# Designing an antibody against a DUF86 domain-containing protein

The target is a DUF86 domain-containing protein from an unclassified Sulfuricurvum: MYDEKNLIYIMTMLECSEKVWIYSGKYKTANDFIWADEQQPLNGVISLFIAIGEESKKIDQNLKQDISTQMDWASVAGIRDKISHDYRGIDEAILWNTIKRELVILKNALVEMVALINPSKEILDAFLDSPYYRHLGYLRQ

The starting binder is an antibody Fv, with a heavy chain (HC) and a light chain (LC): VH: QVQLVQSGAEVKKPGASVKVSCKAFGYTFTKYEIHWVRQAPGQGLEWVGWINPNNGVTNYAQKFQGRVTMTRDTSISTAYMELSRLRSDDTAVYYCARYDIRILGADIWGQGTMVTVSS VL: DIQMTQSPSSVSASVGDRVTIACRASESVYWALNWYQQRPGKAPQLLIYAASDLQSGVPSRFSGSGSGTDFTLTINSLQPEDFATYYCQQNGYYPFTFGGGTKLEIK

Predicted complex (target, then binder):
Amino acid sequence: MYDEKNLIYIMTMLECSEKVWIYSGKYKTANDFIWADEQQPLNGVISLFIAIGEESKKIDQNLKQDISTQMDWASVAGIRDKISHDYRGIDEAILWNTIKRELVILKNALVEMVALINPSKEILDAFLDSPYYRHLGYLRQ
Amino acid sequence: QVQLVQSGAEVKKPGASVKVSCKAFGYTFTKYEIHWVRQAPGQGLEWVGWINPNNGVTNYAQKFQGRVTMTRDTSISTAYMELSRLRSDDTAVYYCARYDIRILGADIWGQGTMVTVSS
Amino acid sequence: DIQMTQSPSSVSASVGDRVTIACRASESVYWALNWYQQRPGKAPQLLIYAASDLQSGVPSRFSGSGSGTDFTLTINSLQPEDFATYYCQQNGYYPFTFGGGTKLEIK
Repeated sequence: MYDEKNLIYIMTMLECSEKVWIYSGKYKTANDFIWADEQQPLNGVISLFIAIGEESKKIDQNLKQDISTQMDWASVAGIRDKISHDYRGIDEAILWNTIKRELVILKNALVEMVALINPSKEILDAFLDSPYYRHLGYLRQ
Repeated sequence: QVQLVQSGAEVKKPGASVKVSCKAFGYTFTKYEIHWVRQAPGQGLEWVGWINPNNGVTNYAQKFQGRVTMTRDTSISTAYMELSRLRSDDTAVYYCARYDIRILGADIWGQGTMVTVSS
Repeated sequence: DIQMTQSPSSVSASVGDRVTIACRASESVYWALNWYQQRPGKAPQLLIYAASDLQSGVPSRFSGSGSGTDFTLTINSLQPEDFATYYCQQNGYYPFTFGGGTKLEIK
């Protein structure tokens, strides 16, 4: 039913999401996160959001339509632009809310897509054994 | 009047199967996941799994994999959970719940169905 | 599986008291933590989602805080209807696991 090529995009977005949480997860406030370590964690998270947005555009429309989550996929595609305002730099409130809440919603939608594709154990394990998807062990059957 | 109404109590012997129904009222059944959660007498809550009523996709806790089957009938807005090869430690109240993905939480719960497994 | 540990397992308190309930995850769930209230003989009800966000219709005397592994539910100025069992649940990683519950009783 669903093209397994979508797994690459979905798995990449899931790994990027886990890395966003790894990079941001030890900070109690947006301000502490934004100014930590010469802004290396912030710059990493911005790059991860760019990747999430670009990969989201590649997912087949039928998957987006068939999941129970009603995502605004245009907002996902432009996720970096929502956070980065041209004349102010970073919108702290939008950044922190995206990390804390909206990214969790996106993750659940993506996990539902993996279930909907229903890849064989062999295919799924090939992704999960790759070092490029090392934080996705929770998908292993 | 959004609600979930579950089937009545069941008494079963070890080795049997039980199928609990959960009928949705007052909302678009296919737009929300249905989660199943059980509670043994005097014990806490245990997540069993969920079903997406739109496409029938399921996710089960590993503990129940191979014994649980979740299905739905969209024509009557009803979800089902079937648990097979029942054991005495499956005695519990089984709840269905509507899961609101926008808040990531179970906002509407059925009244619960007591399943008693005894010889 | 991510283990969720609640403390205390029970607490006695009077109407008007402030009560704090702790929930600890064995691994970080970041902000993916809900709190449910279950009155005796009733189904659970959602109170708090995303660690700190109040569900619609829930009184403002309830608040949630924390992230990662350590979470707290606080009830300010207890009311008679608040005597119930409270459960945390992580929903970041399958299987979605609950804490063991905290029973709040009238002193």

The site is mostly helical. The LC faces target residues E18, W21, K100 and K107, while the HC covers target V104, I105 and E112 and the stretch from Q65 to Q70, where a helix runs into a loop. Binder residues always carry an HC or LC prefix, and numbering is sequential along each chain.

Every structure and binding outcome here comes from computation rather than experiment. Each variant is built on the best design so far, the baseline, and compared with it.

## 1. HC position 101

Would I to M at position 101, in CDR-H3, make for better or worse binding? Neither: the prediction is about the same.

HC I101 rests against target T69, whereas methionine reaches target N108. HC N52 gains a contact with target S68, but HC V57 and HC L104 lose theirs with target A115 and N108, respectively. This looks like an even trade, and isoleucine stays.

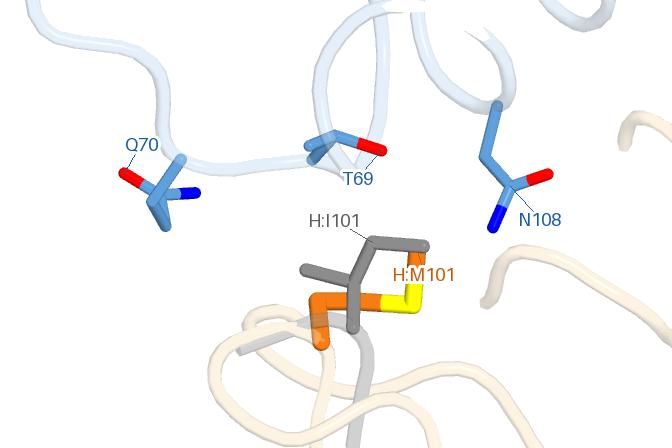
I to M at HC position 101 with target T69, Q70 and N108, showing the old side chain in gray, the new one in orange and target residues in blue. Dashes in these pictures mark polar contacts in a single prediction; only those that persist from model to model count as bonds in the text.

## 2. LC position 93

What does Y to N at position 93, in CDR-L3, do to target engagement? The model predicts weaker engagement.

LC Y93 hydrogen-bonds to target E18 and lies against target E18, K107 and Y138. With asparagine, the complex cannot be placed reliably. The smaller amide presumably lacks both the reach and the broad surface of the ring, so tyrosine is kept.

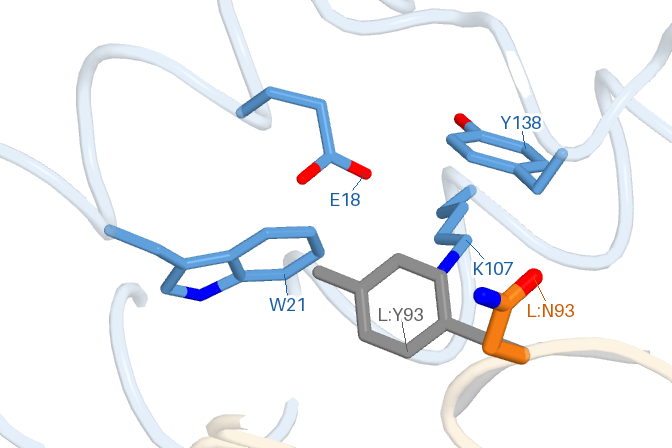
Y to N at LC position 93, laid onto the baseline's pose, with target E18, W21, K107 and Y138.

## 3. HC position 102

Is R to F at position 102, in CDR-H3, affinity-enhancing, affinity-reducing or neutral? It is predicted to reduce affinity.

HC R102 only grazes target R101 and I105, yet the phenylalanine variant has no well-defined binding mode. Such faint contacts do not explain the loss. Arginine remains.

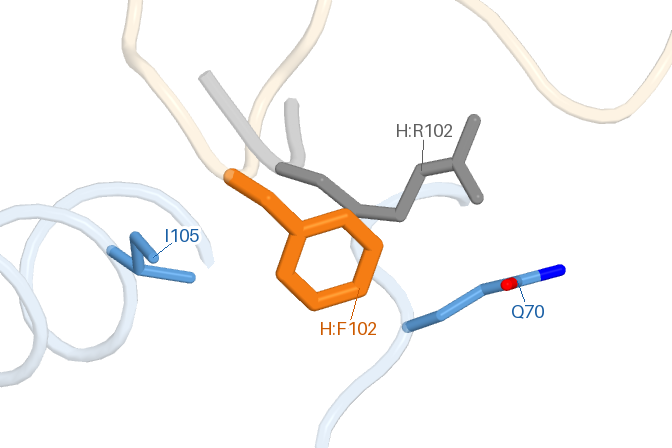
R to F at HC position 102, with target Q70 and I105.

## 4. HC position 33

Does E to Y at position 33, in CDR-H1, strengthen, weaken or preserve binding? It strengthens it greatly, by the computed estimate.

HC E33 holds a negative charge close to another, target E112. Tyrosine replaces that repulsion with a hydrogen bond, which is the likely source of the gain. The neighbours join in: HC N52 settles against target E112, and HC N55 hydrogen-bonds to it.

HC I101 also shifts from target T69 to Q70, while HC V57 and HC L104 let go of target A115 and N108. This variant becomes the baseline.

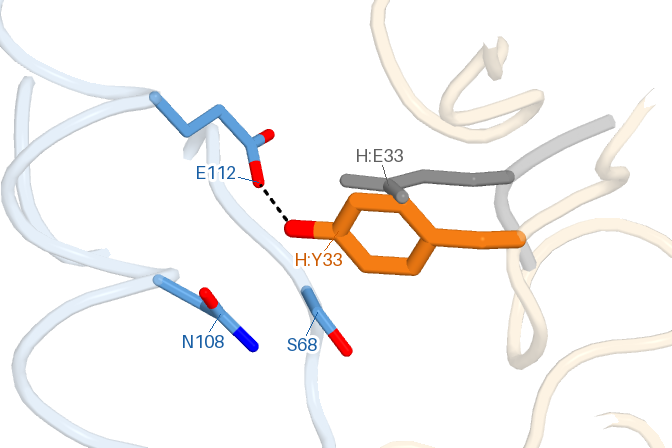
E to Y at HC position 33, with target S68, N108 and E112.

## 5. HC position 54

Would N to Y at position 54, in CDR-H2, loosen the antibody's grip? No, the predicted grip stays about the same.

HC N54 only brushes target D66 and I67. Tyrosine stretches along target D66 through T69 and hydrogen-bonds to the backbone of target Q65, while HC R102 loses contact with target Q70. A larger footprint brings no clear benefit here, and the baseline is unchanged.

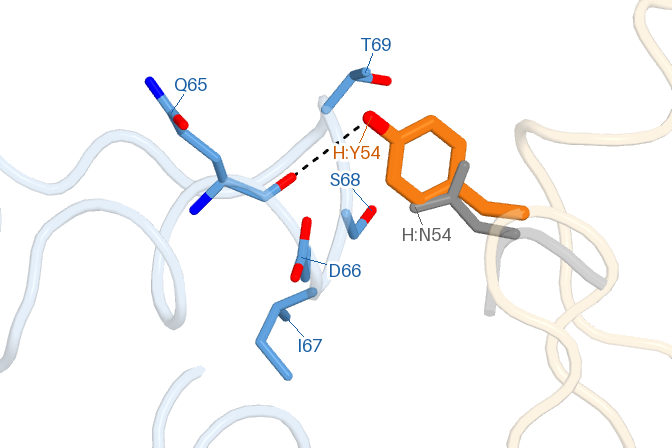
N to Y at HC position 54, with target Q65 through T69.

## 6. LC position 30

Would Y to P at position 30, in CDR-L1, bind better or worse than the baseline? Far worse, according to the prediction.

LC Y30 covers target W21, I22 and G25, and with proline the model finds no dependable arrangement. Proline removes the aromatic surface and restricts the backbone, and either effect could be responsible. Tyrosine stays.

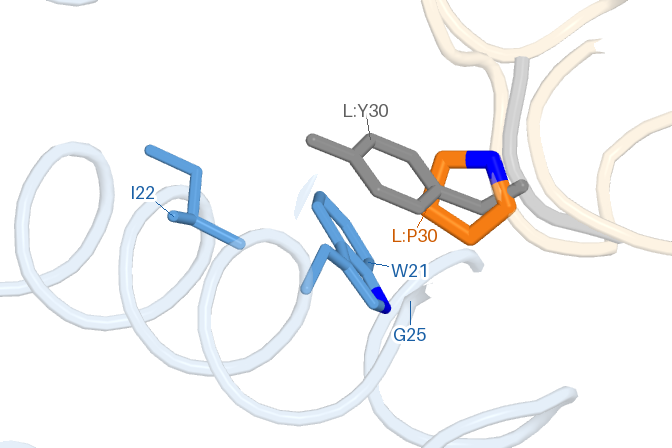
Y to P at LC position 30, with target W21, I22 and G25.

## 7. HC positions 52 and 54

What follows from combining N to H at position 52 with N to F at position 54, both in CDR-H2? Engagement is expected to be much weaker.

HC N52 touches and hydrogen-bonds to target E112, but histidine turns to target S68 instead. HC F54 lies along target D66, I67 and S68, where asparagine made little contact. HC I101 and HC R102 both lose target Q70.

Giving up the bond to target E112 is a plausible cause, though neither mutation is tested alone. Both are dropped.

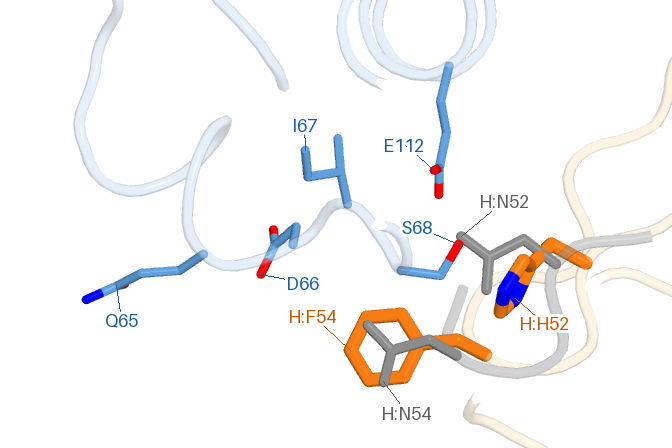
N to H at HC position 52 and N to F at HC position 54, with target Q65 through S68 and E112.

## 8. HC position 54 and LC position 52

How does N to Y at HC position 54, paired with S to D at LC position 52, affect affinity? The pair is predicted to enhance it.

As in variant 5, HC Y54 bonds to the backbone of target Q65 and covers D66 through T69, while HC R102 loses target Q70. In CDR-L2, LC S52 hardly reaches target K100, but aspartate forms a salt bridge with it.

Since the tyrosine alone is neutral on the same baseline, the new charge pair probably makes the difference, although it may need the tyrosine alongside it. Both mutations carry forward.

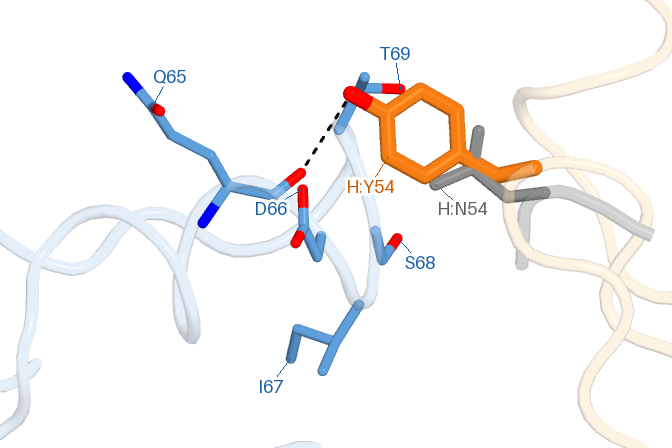
N to Y at HC position 54, with target Q65, D66, I67, S68 and T69.

## 9. LC position 92

Does G to D at position 92, in CDR-L3, strengthen, weaken or preserve binding? It weakens it sharply, by the model's estimate.

LC G92 hydrogen-bonds to target K107 through its backbone. An acid near a lysine sounds attractive, but the aspartate variant yields no trustworthy pose. It may crowd the site, disturb a loop shape that suits glycine, or repel nearby target E18. Glycine is retained.

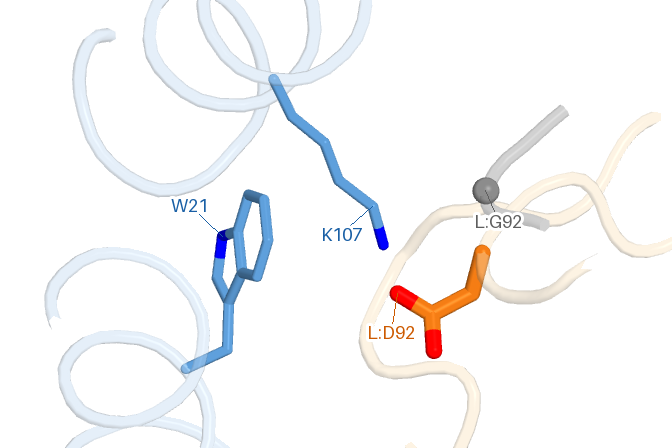
G to D at LC position 92, with target W21 and K107.

## 10. HC position 31 and LC position 92

With K to Q at HC position 31 and G to Y at LC position 92, would the antibody lose grip? Yes, its modelled grip loosens.

In CDR-H1, HC K31 skims target T69 and Q70, and glutamine skims only Q70. LC Y92 keeps the backbone bond to target K107, leans on target W21 and hydrogen-bonds to target E18. However, LC Y93 loses both its bond and its packing with that glutamate.

The new ring seems to displace a useful neighbour, though the HC mutation may share the blame. Neither is kept.

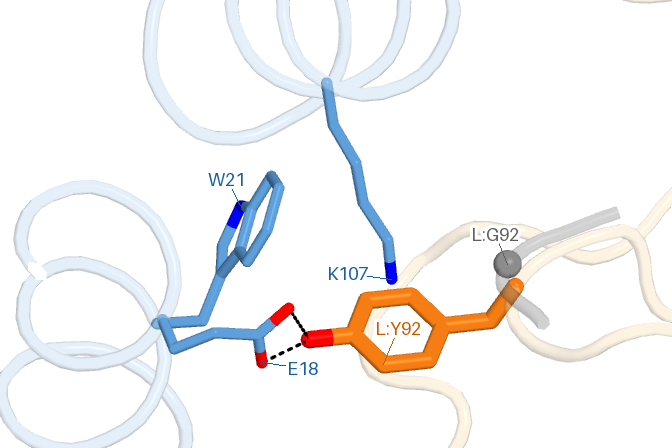
G to Y at LC position 92, with target E18, W21 and K107.

## 11. HC position 54 and LC position 30

Would Y to N at HC position 54 plus Y to D at LC position 30 bind better or worse? Predicted binding is far worse.

In the baseline, HC Y54 spans target Q65 through T69, and LC Y30 sits against target W21 and G25. Without these rings, the pose becomes uncertain. Variants 5 and 6 suggest that LC Y30 is the greater loss, but this pair cannot separate the two. Both tyrosines stay.

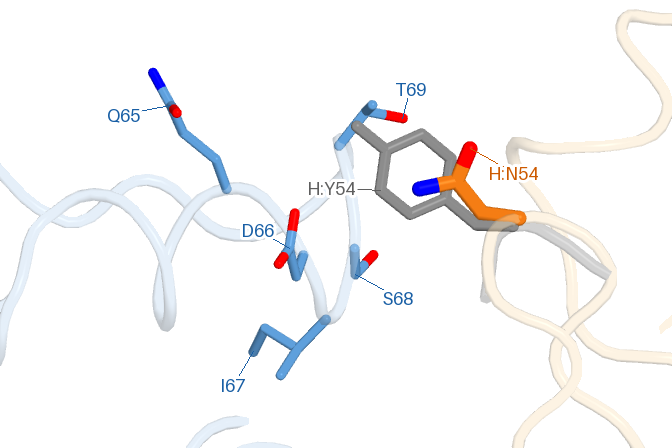
Y to N at HC position 54, laid onto the baseline's pose, with target Q65 through T69.

## 12. HC position 33

What is the consequence of Y to K at position 33, in CDR-H1? Stronger engagement is predicted.

The hydrogen bond from HC Y33 to target E112 gives way to a salt bridge, and HC W50 now presses against the same glutamate. The order at this position fits simple electrostatics: a like charge fares worst, a neutral donor better, and an opposite charge better still. Lysine enters the baseline.

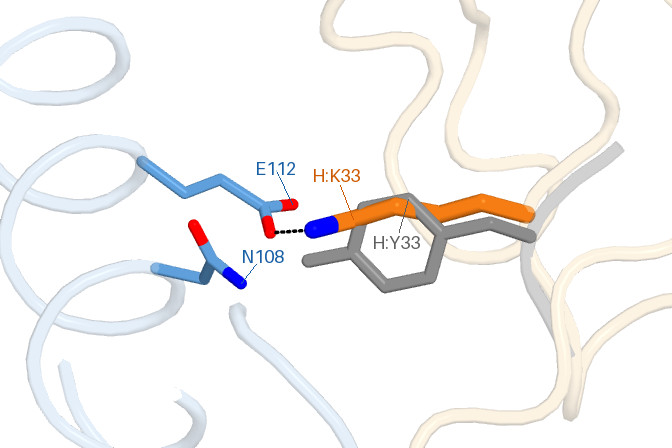
Y to K at HC position 33, with target N108 and E112.

## 13. LC position 96

Does F to H at position 96, in CDR-L3, raise affinity, lower it or leave it alone? It lowers the computed affinity.

LC F96 has only a glancing contact with target N108. Histidine makes no consistent target contact, although LC Y94 gains a hydrogen bond to target N108. These changes leave the loss unexplained; perhaps the hydrophobic ring supports the antibody's own structure. Phenylalanine remains.

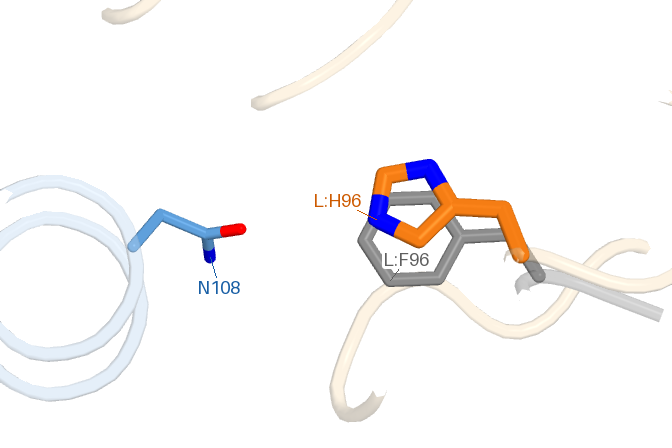
F to H at LC position 96, with target N108.

## 14. HC position 50

Does W to K at position 50, in CDR-H2, strengthen, weaken or preserve binding? It preserves it, by this prediction.

HC W50 lies against target E112, and lysine swaps that contact for a salt bridge. With HC K33 already paired to the glutamate, another positive charge may only make up for the lost ring. Tryptophan stays.

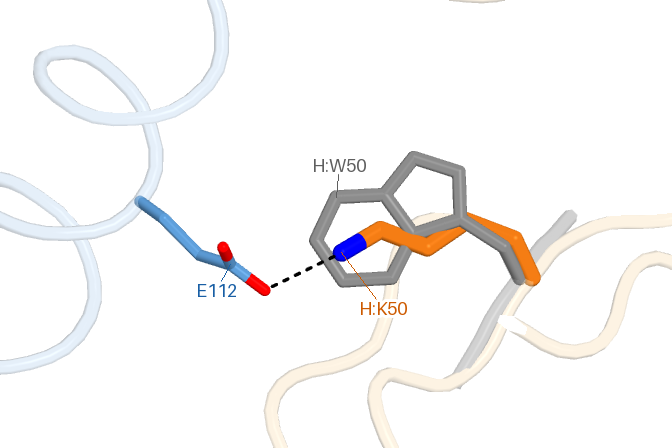
W to K at HC position 50, with target E112.

## What this target wants from a binder

The best design overall is variant 12: VH: QVQLVQSGAEVKKPGASVKVSCKAFGYTFTKYKIHWVRQAPGQGLEWVGWINPYNGVTNYAQKFQGRVTMTRDTSISTAYMELSRLRSDDTAVYYCARYDIRILGADIWGQGTMVTVSS VL: DIQMTQSPSSVSASVGDRVTIACRASESVYWALNWYQQRPGKAPQLLIYAADDLQSGVPSRFSGSGSGTDFTLTINSLQPEDFATYYCQQNGYYPFTFGGGTKLEIK

It differs from the start by E to K at HC position 33, N to Y at HC position 54 and S to D at LC position 52. Its predicted binding is far better than the start's, and its interface is modelled with confidence.

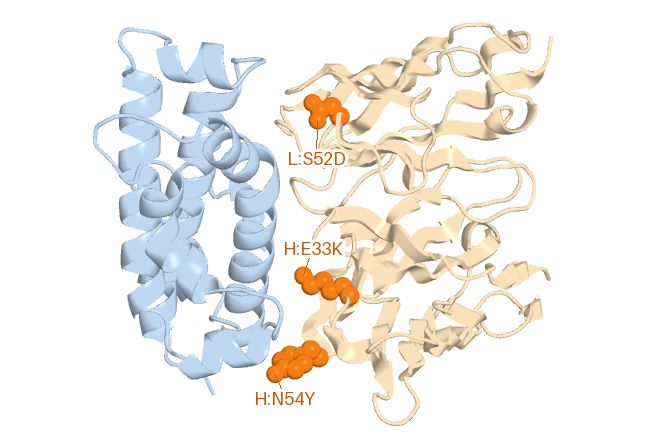
The final complex, with the target in pale blue, the binder in pale orange and the side chains that differ from the start as orange spheres.

The predictions favor complementary charges: lysine at HC 33 for target E112, and aspartate at LC 52 for target K100. Around target E112, the small amides of HC N52 and HC N55 supply hydrogen bonds, while HC 50 accepts tryptophan or lysine. Tyrosine at HC 54 fits along target Q65 through T69, though it shows no gain alone, and HC 101 tolerates isoleucine or methionine.

On the LC, the models prefer tyrosine at position 30 against target W21, and at position 93 against target E18, K107 and Y138. Glycine suits LC 92, where the backbone makes the bond. LC W31 also covers target W96, I99 and K100, but no variant tests it.

The predictions argue against an acid at HC 33 or LC 92, against removing the rings of LC Y30 and LC Y93, and, more tentatively, against histidine at HC 52 or bulk at LC 92. They also favor keeping HC R102 and LC F96, since a side chain with little target contact can still be costly to replace.